# Substitutions in a minibinder against a Streptomyces DUF3846 protein

The target is a DUF3846 domain-containing protein from Streptomyces.

Target sequence: MPATNLALVIRPDASFDVIDWPEEMRSTLYTLYTALRCDHVDVVDVSPELSMWLDGSGITIGVPIDVPATKLYAVANGRAHQFYYGTVVITGGVDRHGDTIGLTREQCEMVLGMIGIEIPEIPHQHTK

Starting binder sequence: MSGREIPNYDEQERKIREAVSSDDPEAAVERLIAYFRSNGLDDDEMVAMVILYASENGDEDADLLLEFLRRRLRQ

All structures are computed, and each effect is judged from the predicted interface, with nothing measured in a laboratory.

## 1. p.Glu5Arg/p.Leu52Ala

With p.Glu5Arg/p.Leu52Ala, predicted affinity falls sharply from the starting design, which remains the baseline. Binder Leu52, in helix 3, originally rests against target Thr70 and Lys71, whereas Glu5 only grazes the target. Alanine may leave a gap against the target helix, but the mutant has no reliable bound structure, and neither substitution is isolated.

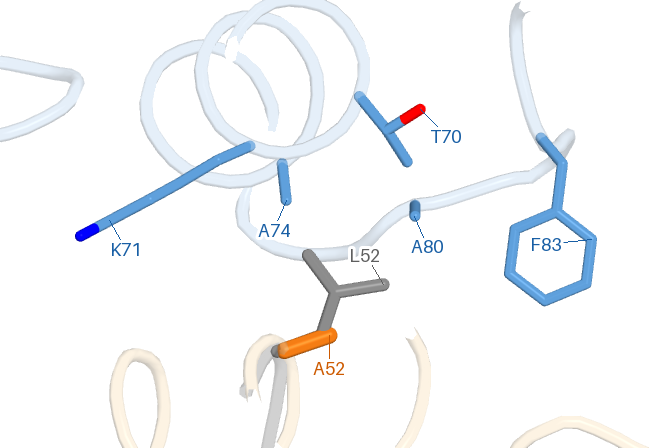
Binder p.Leu52Ala, overlaid on the baseline pose, with the old side chain gray, the new one orange, and target Thr70, Lys71 and their neighbours blue. Only one of the repeated predictions is pictured each time, with dashes for its possible hydrogen bonds; only those that persist from model to model count as bonds in the text.

## 2. p.Ile6Leu/p.Glu45Arg

The pair p.Ile6Leu/p.Glu45Arg is expected to reduce affinity greatly. In the baseline, binder Ile6 lies along target Ala80 to Phe83, while binder Glu45 touches target Phe83 and hydrogen-bonds to Tyr85. Altered branching or charge reversal could disturb this patch, although the mutant's placement is uncertain.

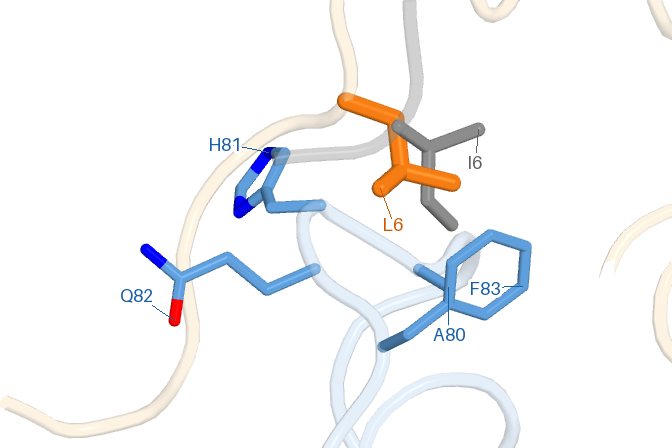
Binder p.Ile6Leu, overlaid on the baseline pose, beside target Ala80 to Phe83.

## 3. p.Glu5Gln/p.Glu56Gln

Predicted affinity is essentially unchanged by p.Glu5Gln/p.Glu56Gln, which is not retained. Binder residue 5 still only brushes target His81 and Gln82, while binder Gln56 settles against target Ala74. Neither negative charge appears essential.

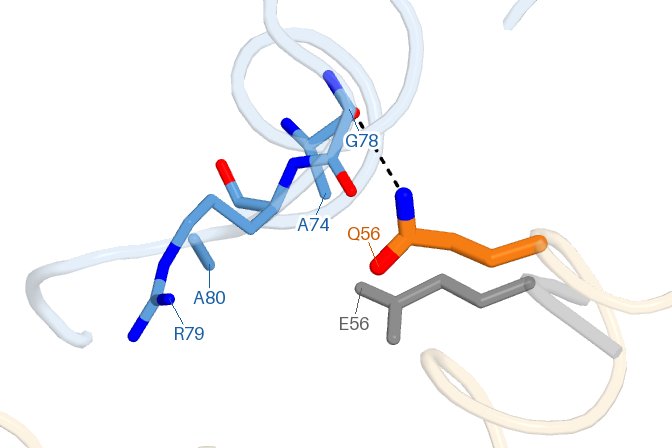
Binder p.Glu56Gln near target Ala74, Gly78, Arg79 and Ala80.

## 4. p.Ile6Phe/p.Leu52Lys

The p.Ile6Phe/p.Leu52Lys mutant is predicted to bind more weakly. An aromatic ring may crowd the binder loop where Ile6 makes a backbone hydrogen bond with target His81, and lysine brings a like charge near target Lys71. Without a dependable model of the complex, both explanations are tentative.

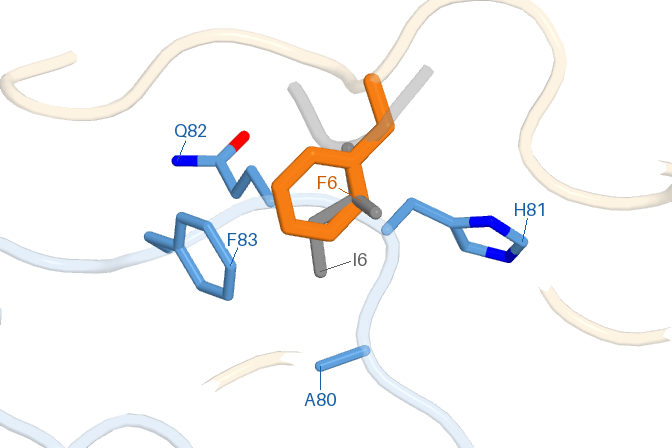
Binder p.Ile6Phe beside target Ala80 to Phe83.

## 5. p.Met1Asn

On its own, p.Met1Asn leaves predicted affinity about level, and the baseline stands. Binder Met1 skims target Asp42 and Gly58, and asparagine skims target Asp42 and Gln82. So loosely engaged a terminus probably contributes little with either side chain.

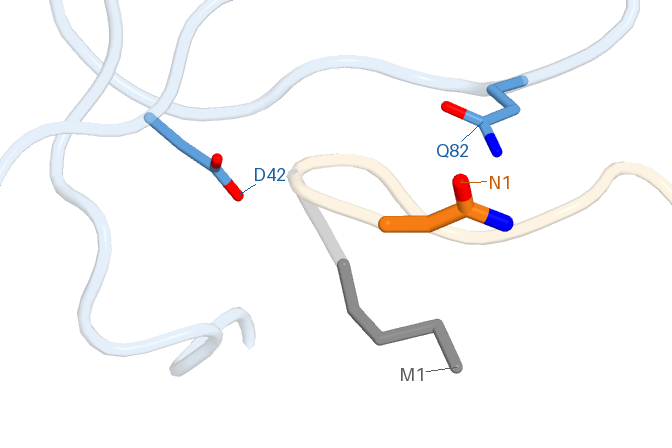
Binder p.Met1Asn near target Asp42 and Gln82.

## 6. p.Arg4Leu/p.Leu52Phe

Predicted affinity falls steeply with p.Arg4Leu/p.Leu52Phe, and no credible binding arrangement emerges. Arg4, in the binder's strand, normally pairs its backbone with target Phe83 and leans on Tyr85. Leucine lacks arginine's reach and polar tip, while phenylalanine at binder position 52 may be too bulky beside the target helix.

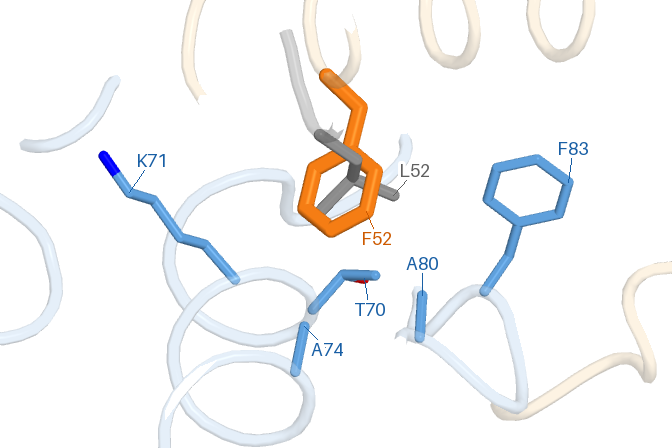
Binder p.Leu52Phe among target Thr70, Lys71, Ala74, Ala80 and Phe83.

## 7. p.Gly3Ala

The single substitution p.Gly3Ala is expected to enhance affinity greatly and gives a new baseline. Gly3, in the binder's strand, hardly meets the target, whereas alanine fits against target Gln82 and Tyr84. Binder Met1 also gains contact with target Asp42, Val44 and Leu54, although binder Ile6 leaves target Ala80. The methyl group plausibly fills a small space and stiffens the strand, helping to seat the whole N-terminus.

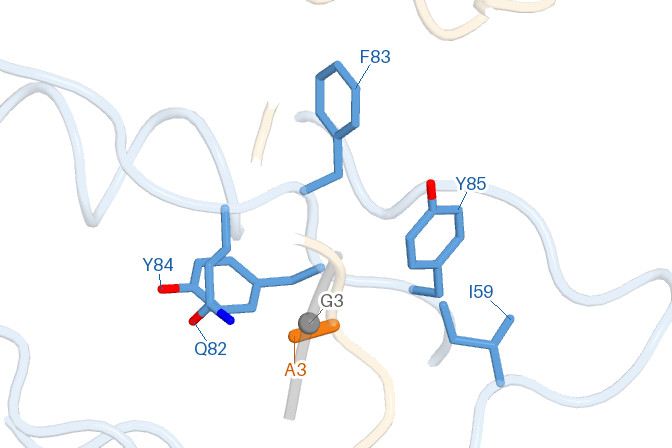
Binder p.Gly3Ala with target Ile59 and Gln82 to Tyr85.

## 8. p.Ser2Asn/p.Asp44Gly

Predicted affinity rises with p.Ser2Asn/p.Asp44Gly, and both substitutions join the baseline. Binder Asn2 keeps serine's backbone pairing with target Asp55 and Tyr85. It also hydrogen-bonds to target Ser57 and the backbone of Gly58 and Ile59, suggesting that an amide, as both donor and acceptor, suits this loop. Binder residue 44 stays marginal near target Ile65, and other contacts shift in both directions, so Asn2 cannot take sole credit.

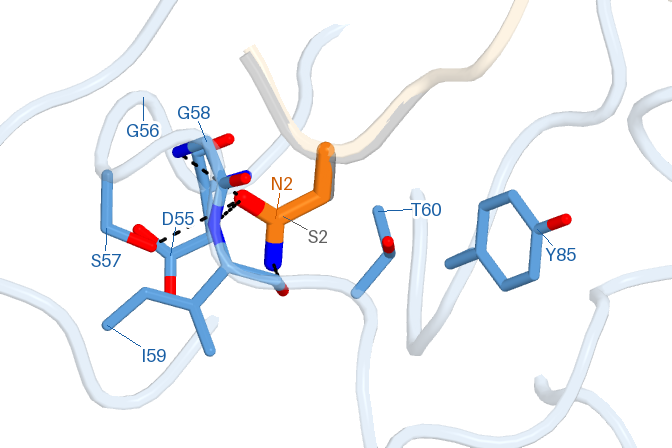
Binder p.Ser2Asn with target Asp55 to Thr60 and Tyr85.

## 9. p.Arg4Asn/p.Glu45Phe

A binder carrying p.Arg4Asn/p.Glu45Phe is predicted to bind far more weakly. Binder Arg4 and Glu45 both hydrogen-bond to target Tyr85 in the baseline. Asparagine may be too short to do so and phenylalanine has no polar group, but the mutant cannot be positioned reliably enough to check.

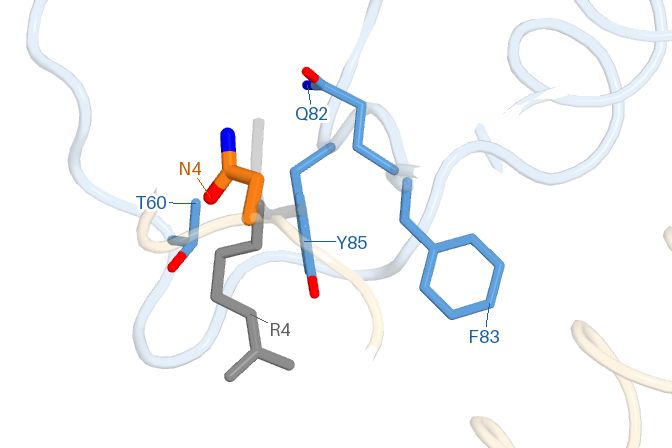
Binder p.Arg4Asn near target Thr60, Gln82, Phe83 and Tyr85.

## 10. p.Tyr9Asp/p.Asp10Glu

In helix 1, p.Tyr9Asp/p.Asp10Glu is expected to reduce affinity. Binder Tyr9 lies against target Arg79, and binder Asp10 forms a salt bridge with it. Neither replacement holds a lasting target contact, which suggests that this arginine needs well-placed partners more than extra negative charge.

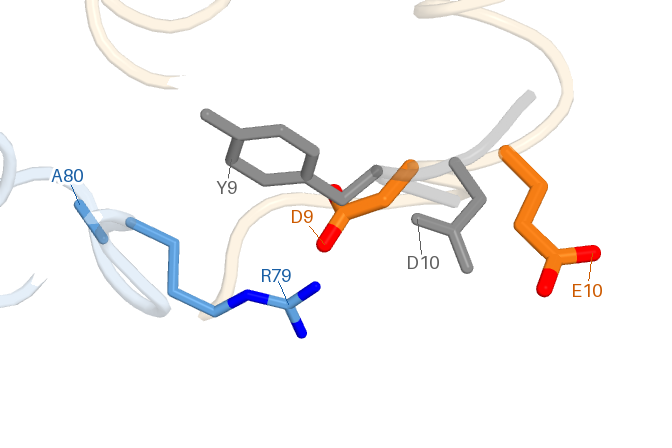
Binder p.Tyr9Asp/p.Asp10Glu near target Arg79 and Ala80.

## 11. p.Ile51Pro/p.Leu52Gln

A large fall in predicted affinity follows p.Ile51Pro/p.Leu52Gln. Binder residue 51 shifts from target Val67 to Lys71, and binder Gln52 trades target Thr70 for Ala74 while hydrogen-bonding to the Ala80 backbone. That bond may not make up for a proline straining helix 3 or the loss of leucine's nonpolar surface.

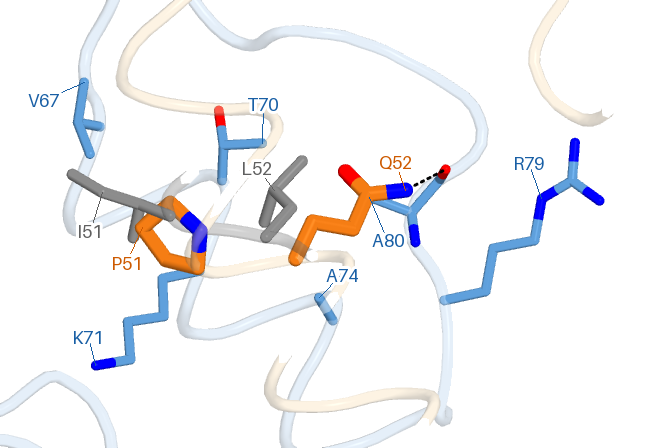
Binder p.Ile51Pro/p.Leu52Gln with target Val67, Thr70, Lys71, Ala74 and Ala80.

## 12. p.Arg4Ser/p.Ile6Leu

The p.Arg4Ser/p.Ile6Leu mutant is predicted to bind much more weakly, and its bound geometry is unresolved. Serine probably cannot reproduce arginine's contacts with target Thr60 and Tyr85. Leucine at binder position 6 also accompanies the loss in mutant 2, hinting that isoleucine's shape matters, though neither case isolates it.

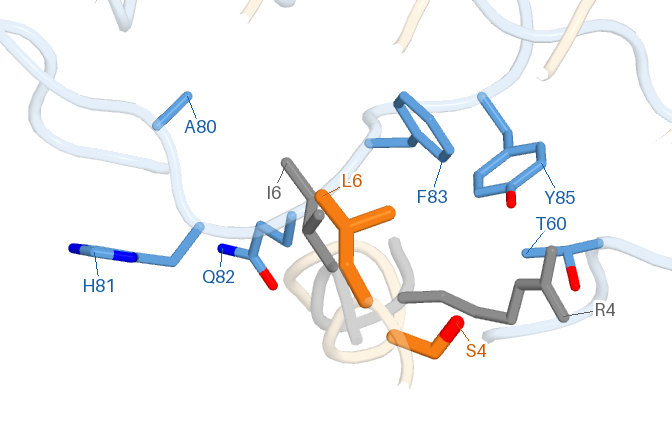
Binder p.Arg4Ser/p.Ile6Leu with target Thr60, Ala80 to Phe83 and Tyr85.

## 13. p.Glu45Ile

By itself, p.Glu45Ile is expected to reduce affinity severely. Binder Glu45 contacts target Ile65, Phe83 and Tyr85 and hydrogen-bonds to the last, whereas isoleucine retains only Phe83. The site therefore seems to need glutamate's length and hydrogen-bond acceptor, which hydrophobic bulk does not replace.

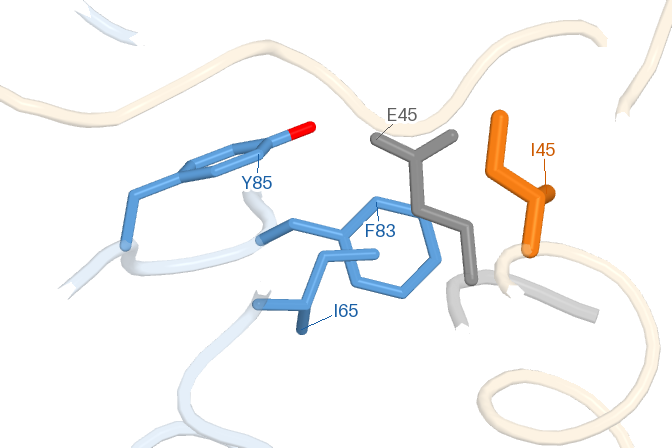
Binder p.Glu45Ile beside target Ile65, Phe83 and Tyr85.

## 14. p.Met1Asn/p.Ser55Val

With p.Met1Asn/p.Ser55Val, the binder is predicted to bind more tightly and becomes the baseline. Binder Asn1 hydrogen-bonds to target Asp42, as the methionine backbone does, and exchanges contact with target Val44 for Gly56. Binder Val55 sits against target Ala74 and Val75, a nonpolar patch that serine scarcely reaches. The neutral result of mutant 5 points toward valine as the cause, but the N-terminus has since changed, so either substitution may contribute.

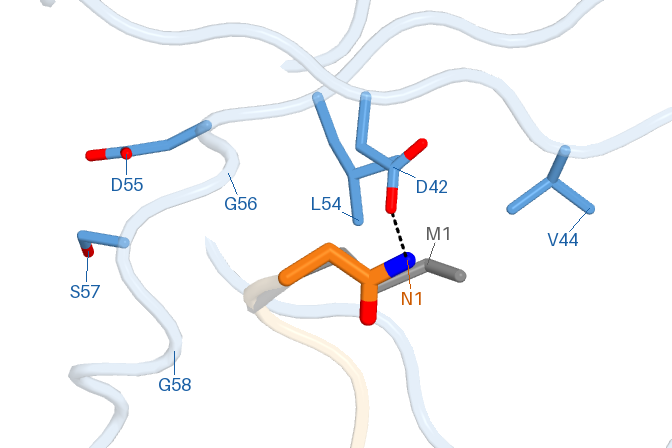
Binder p.Met1Asn with target Asp42, Val44 and Leu54 to Gly58.

## 15. p.Asp42Thr

Predicted affinity holds steady with p.Asp42Thr, which is not carried forward. This binder loop position has no persistent target contact with either side chain, which probably explains its tolerance.

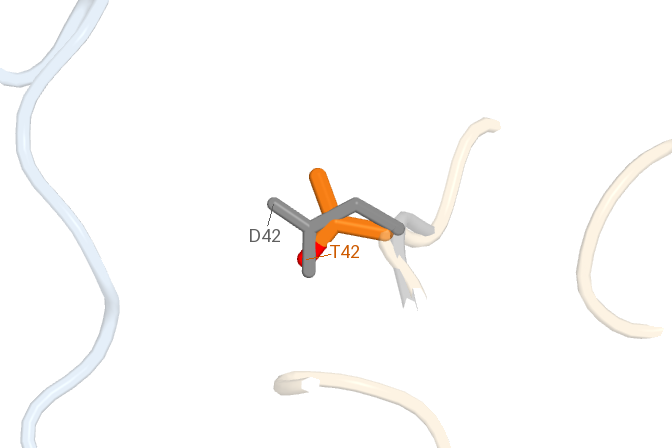
Binder p.Asp42Thr, with no target residue close enough to draw.

## 16. p.Gln12Ser/p.Leu52Ile

The p.Gln12Ser/p.Leu52Ile mutant is predicted to bind about as tightly as the baseline and is set aside. Binder residue 12 stays out of the interface, and isoleucine preserves leucine's contacts with target Thr70 and Ala80. An aliphatic side chain of the same size apparently serves equally well.

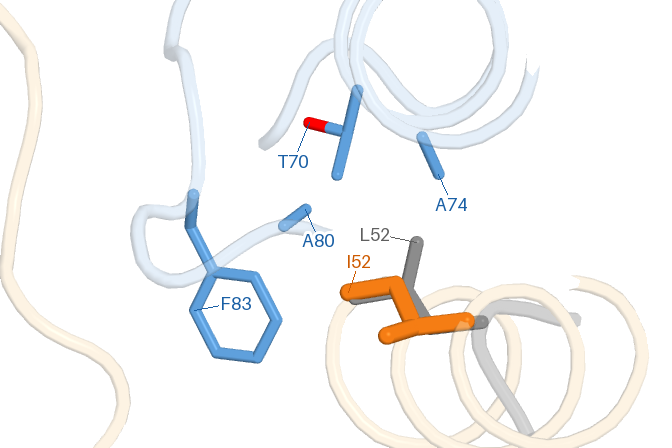
Binder p.Leu52Ile among target Thr70, Ala74, Ala80 and Phe83.

## 17. p.Leu52Ile/p.Glu56Gln

No appreciable change in affinity is expected from p.Leu52Ile/p.Glu56Gln, so the baseline is kept. Binder Ile52 adds a contact with target Phe83, while binder Asn1 loses target Leu54. Binder Gln56 rests on target Arg79 as glutamate does, again suggesting that this charge is dispensable.

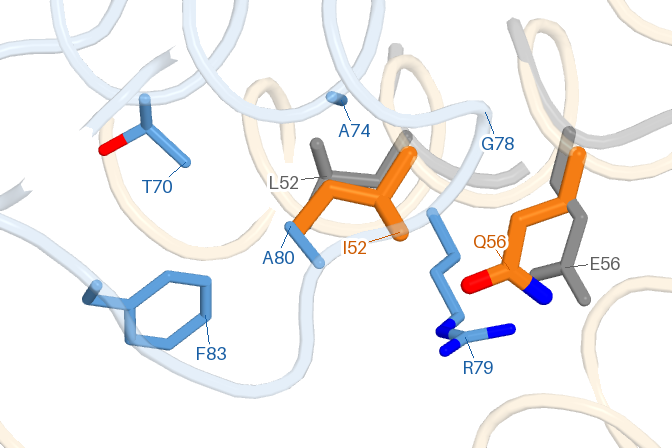
Binder p.Leu52Ile/p.Glu56Gln with target Thr70, Ala74, Gly78 to Ala80 and Phe83.

## The final design and what the predictions favor

The best design is mutant 14, which carries p.Met1Asn/p.Ser2Asn/p.Gly3Ala/p.Asp44Gly/p.Ser55Val and is predicted to bind far more tightly than the starting binder.

Final binder sequence: NNAREIPNYDEQERKIREAVSSDDPEAAVERLIAYFRSNGLDDGEMVAMVILYAVENGDEDADLLLEFLRRRLRQ

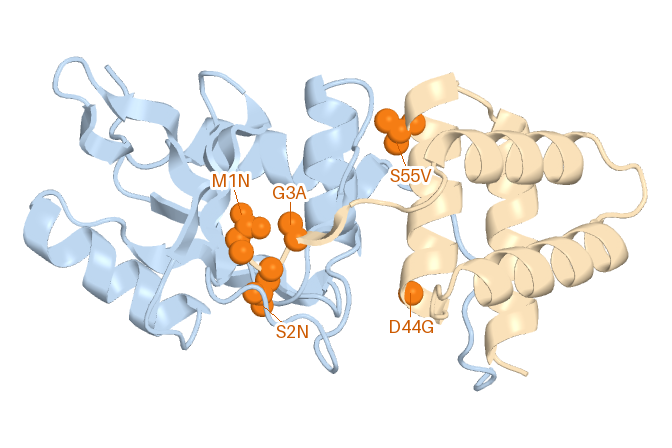
The final complex, with the target pale blue, the binder pale orange and side chains that differ from the start as orange spheres.

The predictions favor a binder whose N-terminal segment pairs its backbone with target His81, Phe83 and Tyr85. The clearest gain comes from alanine in place of glycine at binder position 3, against target Tyr84. Around it, asparagines at binder positions 1 and 2 offer hydrogen bonds to target Asp42 and the Ser57 to Ile59 loop, and binder Arg4 and Ile6 are best retained.

In helix 3, they favor glutamate at position 45 to reach target Tyr85, with binder Ala48 and Met49 covering target Phe83. Leucine or isoleucine suits binder position 52, and valine at 55 matches target Ala74 and Val75.

The firmest warning is against trading binder Glu45 for a hydrophobic residue. On the weaker evidence of paired substitutions, the predictions also disfavor shortening binder Arg4, reshaping Ile6, replacing Tyr9 and Asp10 together, putting proline in helix 3, and making position 52 tiny, aromatic or polar.